Mutating a helical minibinder against a DUF5655 protein

The target was a DUF5655 domain-containing protein from Candidatus Marsarchaeota group 2, and the sequence used may represent one domain of it.

Target sequence: MSSVFDRLSEDKKRVLSELRAQIMQLDSEIIEQVRPHRIVYSKNFLMMDFAEITLKGNAIQVTPISREANKTETVLVNDPESIQRAIDVVRAALKRLTD

Starting minibinder, 81 residues: GVRELRRTLDVWAAAARRGVAILSEHIRNHPGDEAVHANARRYKRLALRDFRALERRIERAGSRELLRRVRQVRREVEAAF

A model of the two together, with the target as the first chain:
């Protein structure tokens, strides 16, 4: 699927690839949807969305999808430390999804 | 109870039909994209696992109506993609 992410520099593509791989390892039931302007992560066949990856300019952003609406924590991802911060945020969003 | 199983089946059937429709549209728009196909196969595996479990619960509950319904939805998912 062609997307805005195809235009990233090779360095950013490597970071994105690692981020995507780590997100997919959080849970065996994660479904990844690469859309033209974002990547959406959902749990199981009910497709309960919990996180997304977007670009702001050339910056990779990870944002949890929250039912509580008023709080949005976007993590900018550009190196291994920021990948880990993004993974922590996504893991928390995934846990909030399950009761 | 049969009431709870009916509610679960109603919710799950609607969700599965919607998910199949969404992913079928993705495949139609990007037929040569392996990631789209792999994602659809993953979705299908997850849905079938859960529908088979629900079917066993419905069999134990003894509702012939719900059993026909869950089997129909499972077959629809099996036929997808």
């Amino acid at each position: 699927m062609s997307s805005v992410f195809d235009r990233l520099s090779e360095d950013k593509k490597r970071v994105l690839s690692e981020l995507r791989a780590q997100i997919m390892q959080l849970d065996s039931e994660i479904i990844e949807q690469v859309r033209p302007h974002r990547i959406v992560y959902s749990k199981n066949f009910l497709m309960m969305d919990f996180a997304e990856i977007t670009l702001k300019g050339n910056a990779i952003q990870v944002t949890p999808i929250s039912r509580e609406a008023n709080k949005t924590e976007t993590v900018l991802v550009n190196d291994p430390e920021s990948i880990q911060r993004a993974i922590d945020v996504v893991r928390a969003a995934l846990k909030r999804l399950t009761d | 109870g049969v009431r709870e199983l009916r509610r679960t089946l109603d919710v799950w059937a609607a969700a599965a039909r919607r998910g199949v429709a969404i992913l079928s549209e993705h495949i139609r728009n990007h037929p040569g994209d392996e990631a789209v196909h792999a994602n659809a196969r993953r979705y299908k595996r997850l849905a079938l696992r859960d529908f088979r479990a629900l079917e066993r619960r419905i069999e134990r509950a003894g509702s012939r109506e719900l059993l026909r319904r869950v089997r129909q939805v499972r077959r629809e998912v099996e036929a997808a993609f």

The site on the target included a strand running from Ile30 to Arg35, the preceding loop with Ser28 and Glu29, a hydrophobic stretch of Phe45, Leu46 and Met47, and the N-terminal Met1. The binder faced it with its first two helices and the loop between them. All structures here, and all gains, losses and neutral results, were computed rather than measured. Each variant was made from the best design so far, called the baseline, and compared with it.

Mutating binder Tyr43 to Phe, in the second helix, was disfavored by the calculation. The tyrosine had rested against target Phe45 and Met47 while hydrogen bonding to the Phe45 backbone. Phenylalanine kept the packing but had no hydroxyl to make the bond, which suggests that a polar group on this ring was useful. The tyrosine stayed.

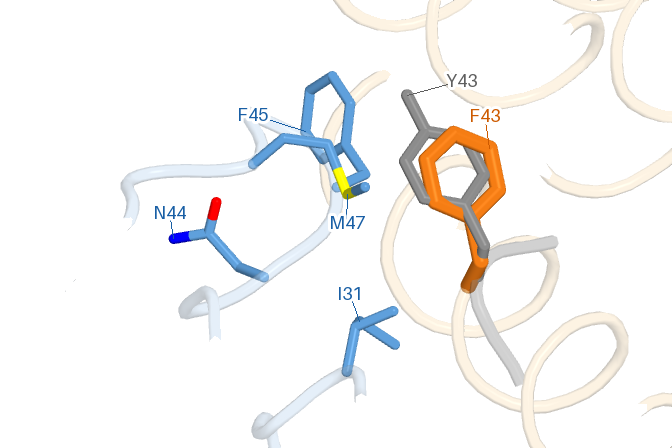
Binder Tyr43 to Phe, with the old side chain in gray, the new one in orange, and target Ile31, Asn44, Phe45 and Met47 in blue. In every panel, a dashed line is a polar contact in that particular model; the description keeps to bonds found in a majority of the models.

Changing binder Arg42 to Pro, one position earlier, ranked far lower. The arginine had hydrogen bonded to the backbone of target Ser28 and Ile30 and lain against Ile31, whereas proline made no lasting contact. Proline also lacks the backbone NH that a helix relies on, so strain in the binder may have added to the cost.

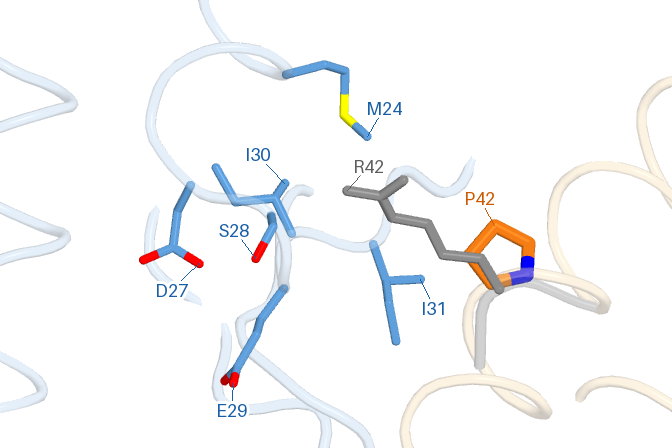
Binder Arg42 to Pro, shown with target Met24 and Asp27 through Ile31.

Binder Val36 to Phe, early in the second helix, left the ranking about where it was. Valine had no consistent contact with the target, and the larger ring only grazed target Val34. The extra hydrophobic surface apparently found little to cover, and the mutation was not kept.

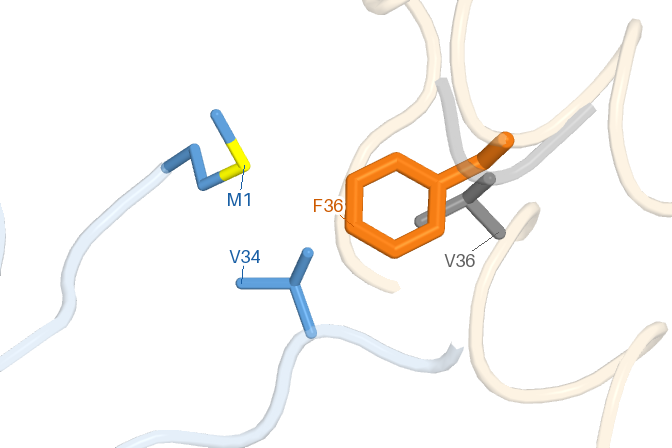
Binder Val36 to Phe, shown with target Met1 and Val34.

The variant with binder Phe51 mutated to Glu was inferior by the score. This second-helix ring had packed against target Phe45, and glutamate did not engage the target. Binder Ala16 and Ala47 also lost touch with Phe45. New contacts from binder Ala15, Ile22 and Leu23, to target Phe45, Met47 and Ile31 respectively, did not compensate. The likely cost was the loss of an aromatic partner for Phe45.

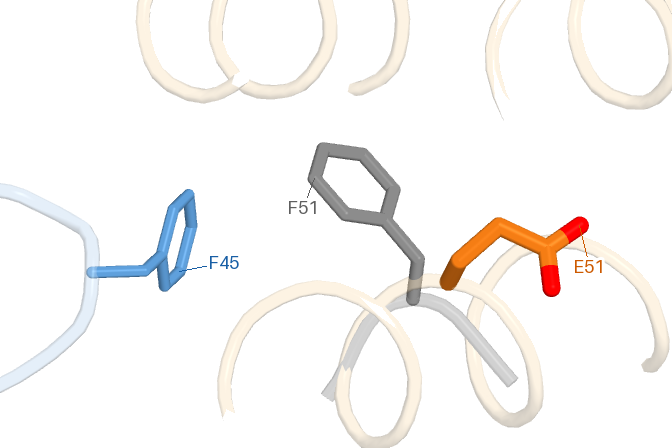
Binder Phe51 to Glu, shown with target Phe45.

Binder Val36 to Tyr was computed to be roughly neutral. Unlike valine, tyrosine reached the target strand, lying along Glu32, Gln33 and Val34 and hydrogen bonding to the Glu32 backbone. Binder Ile22 and Leu23 picked up target Gln33 and Ile31, while binder His26 moved from Gln33 to Val34. These contacts did not explain the flat result, a reminder that a busier interface need not rank higher. Valine remained.

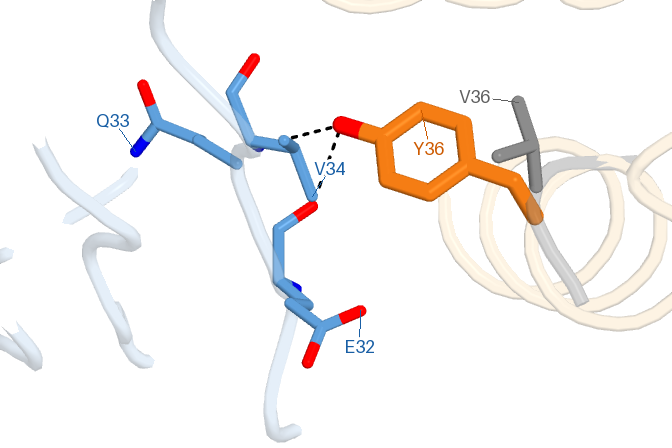
Binder Val36 to Tyr, with the old binder overlaid on the new pose beside target Glu32, Gln33 and Val34.

Combining binder Arg42 to Asn with Ala47 to Phe was strongly disfavored. The shorter asparagine still bonded to the backbone of target Ser28 but no longer reached Ile30 or Ile31. Phenylalanine at 47, in the second helix, touched target Phe45 as alanine had, while binder Ala16 and Phe51 lost that contact. Binder Ile22 and Leu23 gained target Gln33 and Ile31. Reduced reach at 42, crowding at 47 or both could have been responsible.

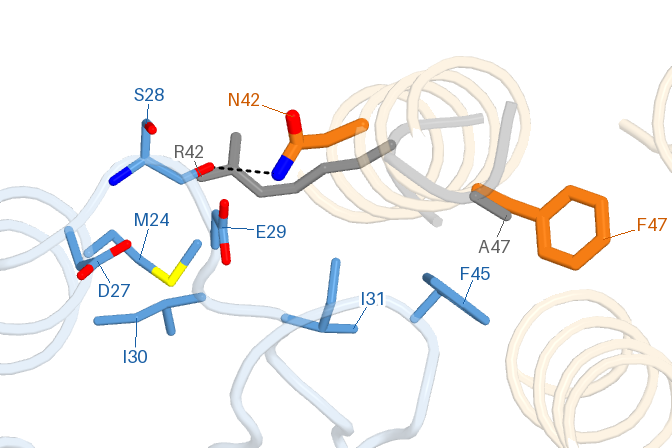
Binder Arg42 to Asn and Ala47 to Phe, shown with target Met24, Asp27 through Ile31, and Phe45.

Binder Gly19 to Ile together with Arg42 to Tyr ranked far below the baseline. The glycine, in the first helix, had only brushed target Met47, and the arginine had held the backbone at target Ser28 and Ile30. The variant could not be placed reliably on the target, so its contacts were unknown. Added bulk at 19 and a rigid ring replacing a flexible donor at 42 were both plausible causes.

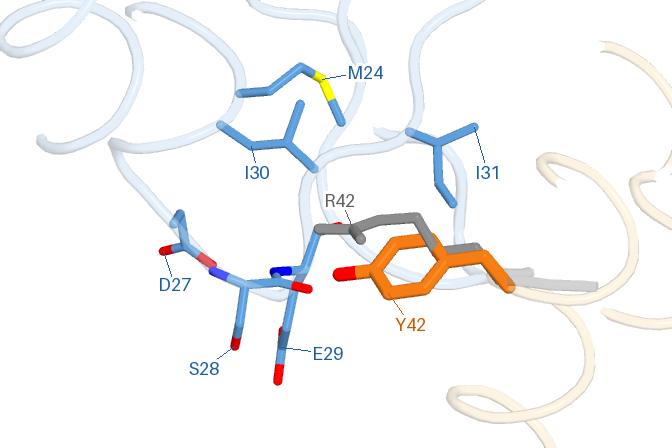
Binder Arg42 to Tyr, with the variant overlaid on the earlier pose beside target Met24 and Asp27 through Ile31.

On its own, binder Ala47 to Gln was computed to be highly unfavorable. Both side chains touched target Phe45, and the only other difference was added packing of binder Arg42 against target Ser28, so the contacts gave no clear reason. One possibility is that the space beside Phe45 suited a methyl group better than a longer, polar side chain.

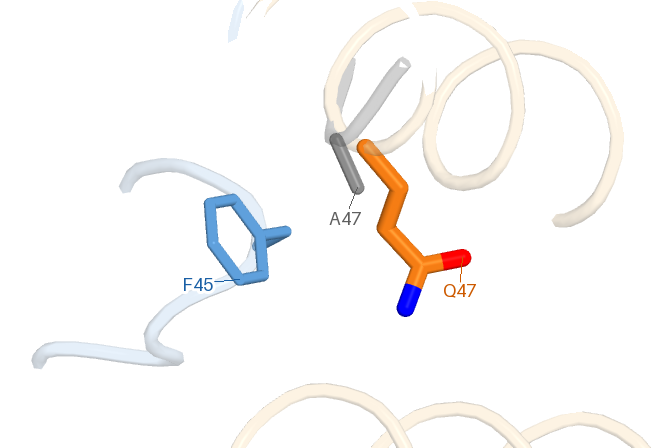
Binder Ala47 to Gln, shown with target Phe45.

A variant pairing binder Asn39 to Arg with Arg49 to His, both in the second helix, was far inferior by the score. Asn39 had hydrogen bonded to the backbone of target Glu32, and Arg49 had formed a salt bridge with target Glu29. No dependable model of the new complex emerged. Arginine may have been too long to sit against the strand, and histidine, shorter and mostly uncharged, is a poor partner for glutamate, but the effects could not be separated. The starting design was still the baseline.

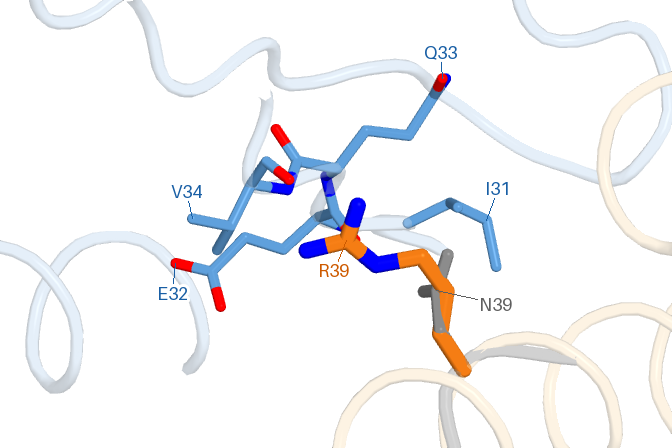
Binder Asn39 to Arg, with the variant overlaid on the earlier pose beside target Ile31 through Val34.

Mutating binder His30 to Phe, in the loop between the helices, was favored by the calculation. Histidine had touched only target Met1, whereas phenylalanine lay against Met1, Ser2 and Val34. Binder Ile22, Asn29 and Asn39 also gained packing with target Met47, Met1 and Glu32, respectively. A nonpolar ring probably matched the methionine and valine better than the polar imidazole had. This variant became the baseline.

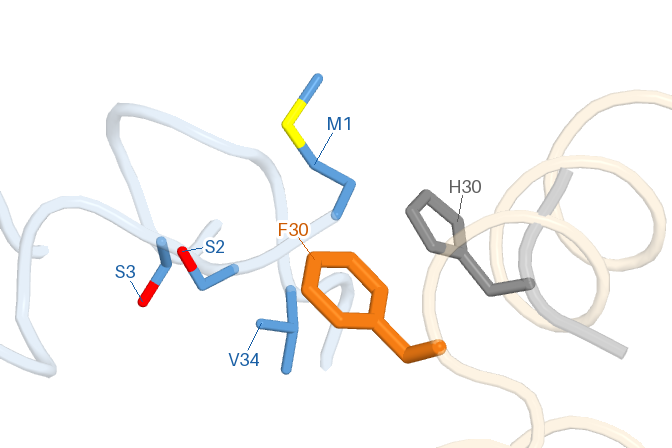
Binder His30 to Phe, shown with target Met1, Ser2, Ser3 and Val34.

Binder Asn39 to Thr ranked higher and was carried forward as well. Threonine preserved the hydrogen bond to the target Glu32 backbone but gave up the packing there. Binder Ile22, His26 and Asn29 lost their contacts with target Met47, Gln33 and Met1, and binder Asp50 came near the similarly charged target Glu29. None of this accounted for the gain. Perhaps the compact, branched threonine held its polar group in place more readily than asparagine did.

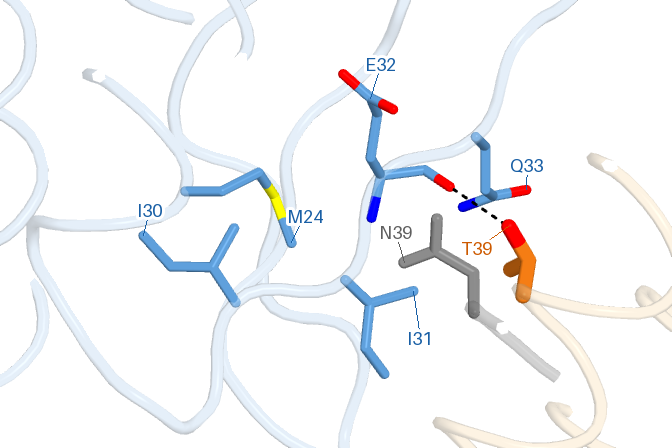
Binder Asn39 to Thr, shown with target Met24 and Ile30 through Gln33.

Binder Trp12 to Tyr, in the first helix, was neither favored nor disfavored. Either ring rested on target Phe45, so the smaller aromatic seemed sufficient for that job. The baseline kept tryptophan.

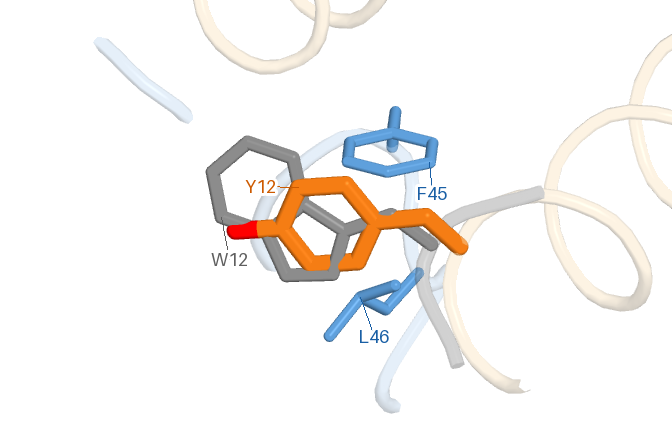
Binder Trp12 to Tyr, shown with target Phe45 and Leu46.

The pair of binder mutations Ile22 to Met and Tyr43 to Trp was computed to be favorable. Isoleucine, in the first helix, had hardly reached target Gln33, while the flexible methionine settled against target Met47. Tryptophan did what tyrosine had done in the baseline, covering target Ile31, Phe45 and Met47 and hydrogen bonding to the Phe45 backbone, presumably through its ring NH. Binder Ala35 gained target Val34, and binder Ala16 lost Phe45. Better filling of the hydrophobic patch was a reasonable explanation, though neither mutation could be credited alone. Both entered the baseline.

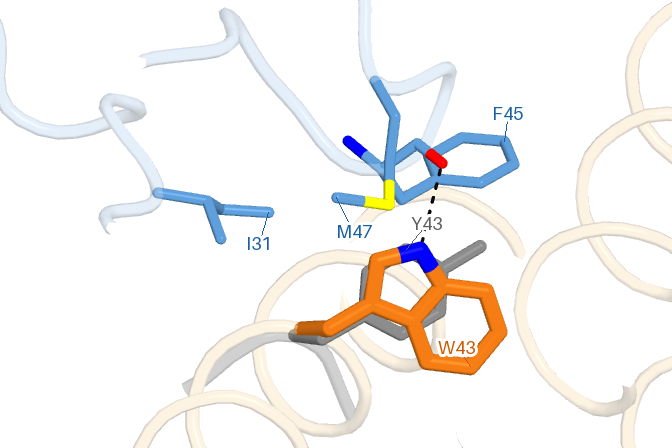
Binder Tyr43 to Trp, shown with target Ile31, Phe45 and Met47.

With binder Phe51 changed to Thr, the design ranked much lower. Threonine lost the contact with target Phe45, and binder Ala35 parted from target Val34. Since an uncharged replacement was disfavored here as glutamate had been, the missing ring looked like the common cause.

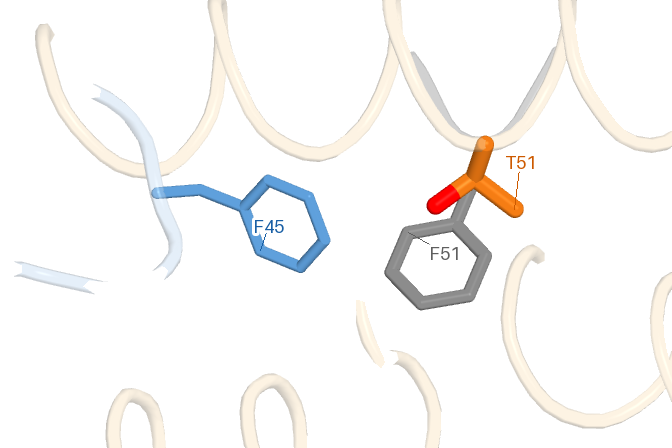
Binder Phe51 to Thr, shown with target Phe45.

Binder Arg42 to Lys was about level with the baseline by the score. Lysine retained the hydrogen bonds to the backbone of target Ser28 and Ile30, although it dropped the contact that arginine by then made with target Met24. Binder Leu46 gained target Asn44, binder Ala35 lost Val34, and binder Asp50 was no longer close to Glu29. Set beside the proline, asparagine and tyrosine variants, this suggested that the position called for a long, positively charged donor. Arginine was retained.

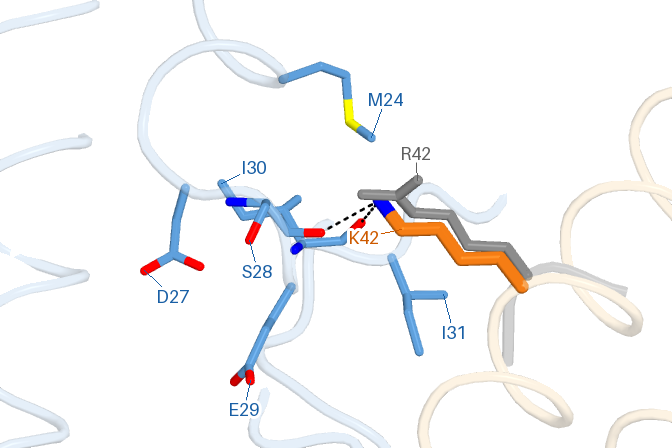
Binder Arg42 to Lys, shown with target Met24 and Asp27 through Ile31.

Binder Thr39 to Ser was heavily disfavored by the calculation. Serine still bonded to the target Glu32 backbone, but binder Asp33 lost its hydrogen bond and packing with target Met1, and binder Ala35 lost Val34. Binder Asn29, Arg42 and Leu46 gained contacts with target Met1, Ile31 and Asn44, respectively. The local contact did not explain so large a drop. Threonine's methyl group may have helped to orient its hydroxyl and seat the neighboring part of the binder.

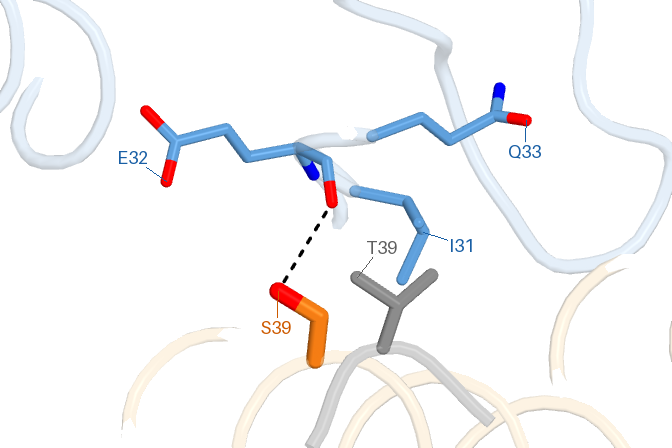
Binder Thr39 to Ser, shown with target Ile31, Glu32 and Gln33.

The best design overall carried Ile22 to Met, His30 to Phe, Asn39 to Thr and Tyr43 to Trp. It ranked far higher than the start, and its interface was predicted with confidence.

Final sequence: GVRELRRTLDVWAAAARRGVAMLSEHIRNFPGDEAVHATARRWKRLALRDFRALERRIERAGSRELLRRVRQVRREVEAAF

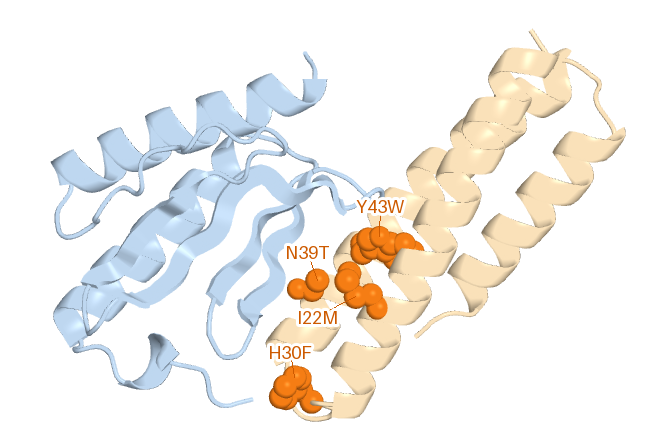
The whole final complex, with the target in pale blue, the binder in pale orange and the side chains that differ from the start as orange spheres.

Taken together, the predictions favored a binder that surrounded target Phe45 and Met47 with largely nonpolar side chains. That meant phenylalanine at binder position 51, an aromatic able to donate a hydrogen bond at 43, tryptophan or tyrosine at 12, and a small alanine at 47. Methionine at 22 was favored in combination with tryptophan at 43. Along the target strand and its preceding loop, the predictions favored hydrogen bonds to the backbone from threonine at binder position 39 and arginine or lysine at 42. Phenylalanine at binder position 30 suited the area around target Met1, and the salt bridge from binder Arg49 to target Glu29 persisted, though it was never tested alone.

The predictions argued against polar replacements at binder position 51, a longer side chain such as glutamine at 47, a ring without a donor at 43, proline at 42 and serine at 39. Adding an aromatic at 36 brought no computed benefit, even when it made new contacts.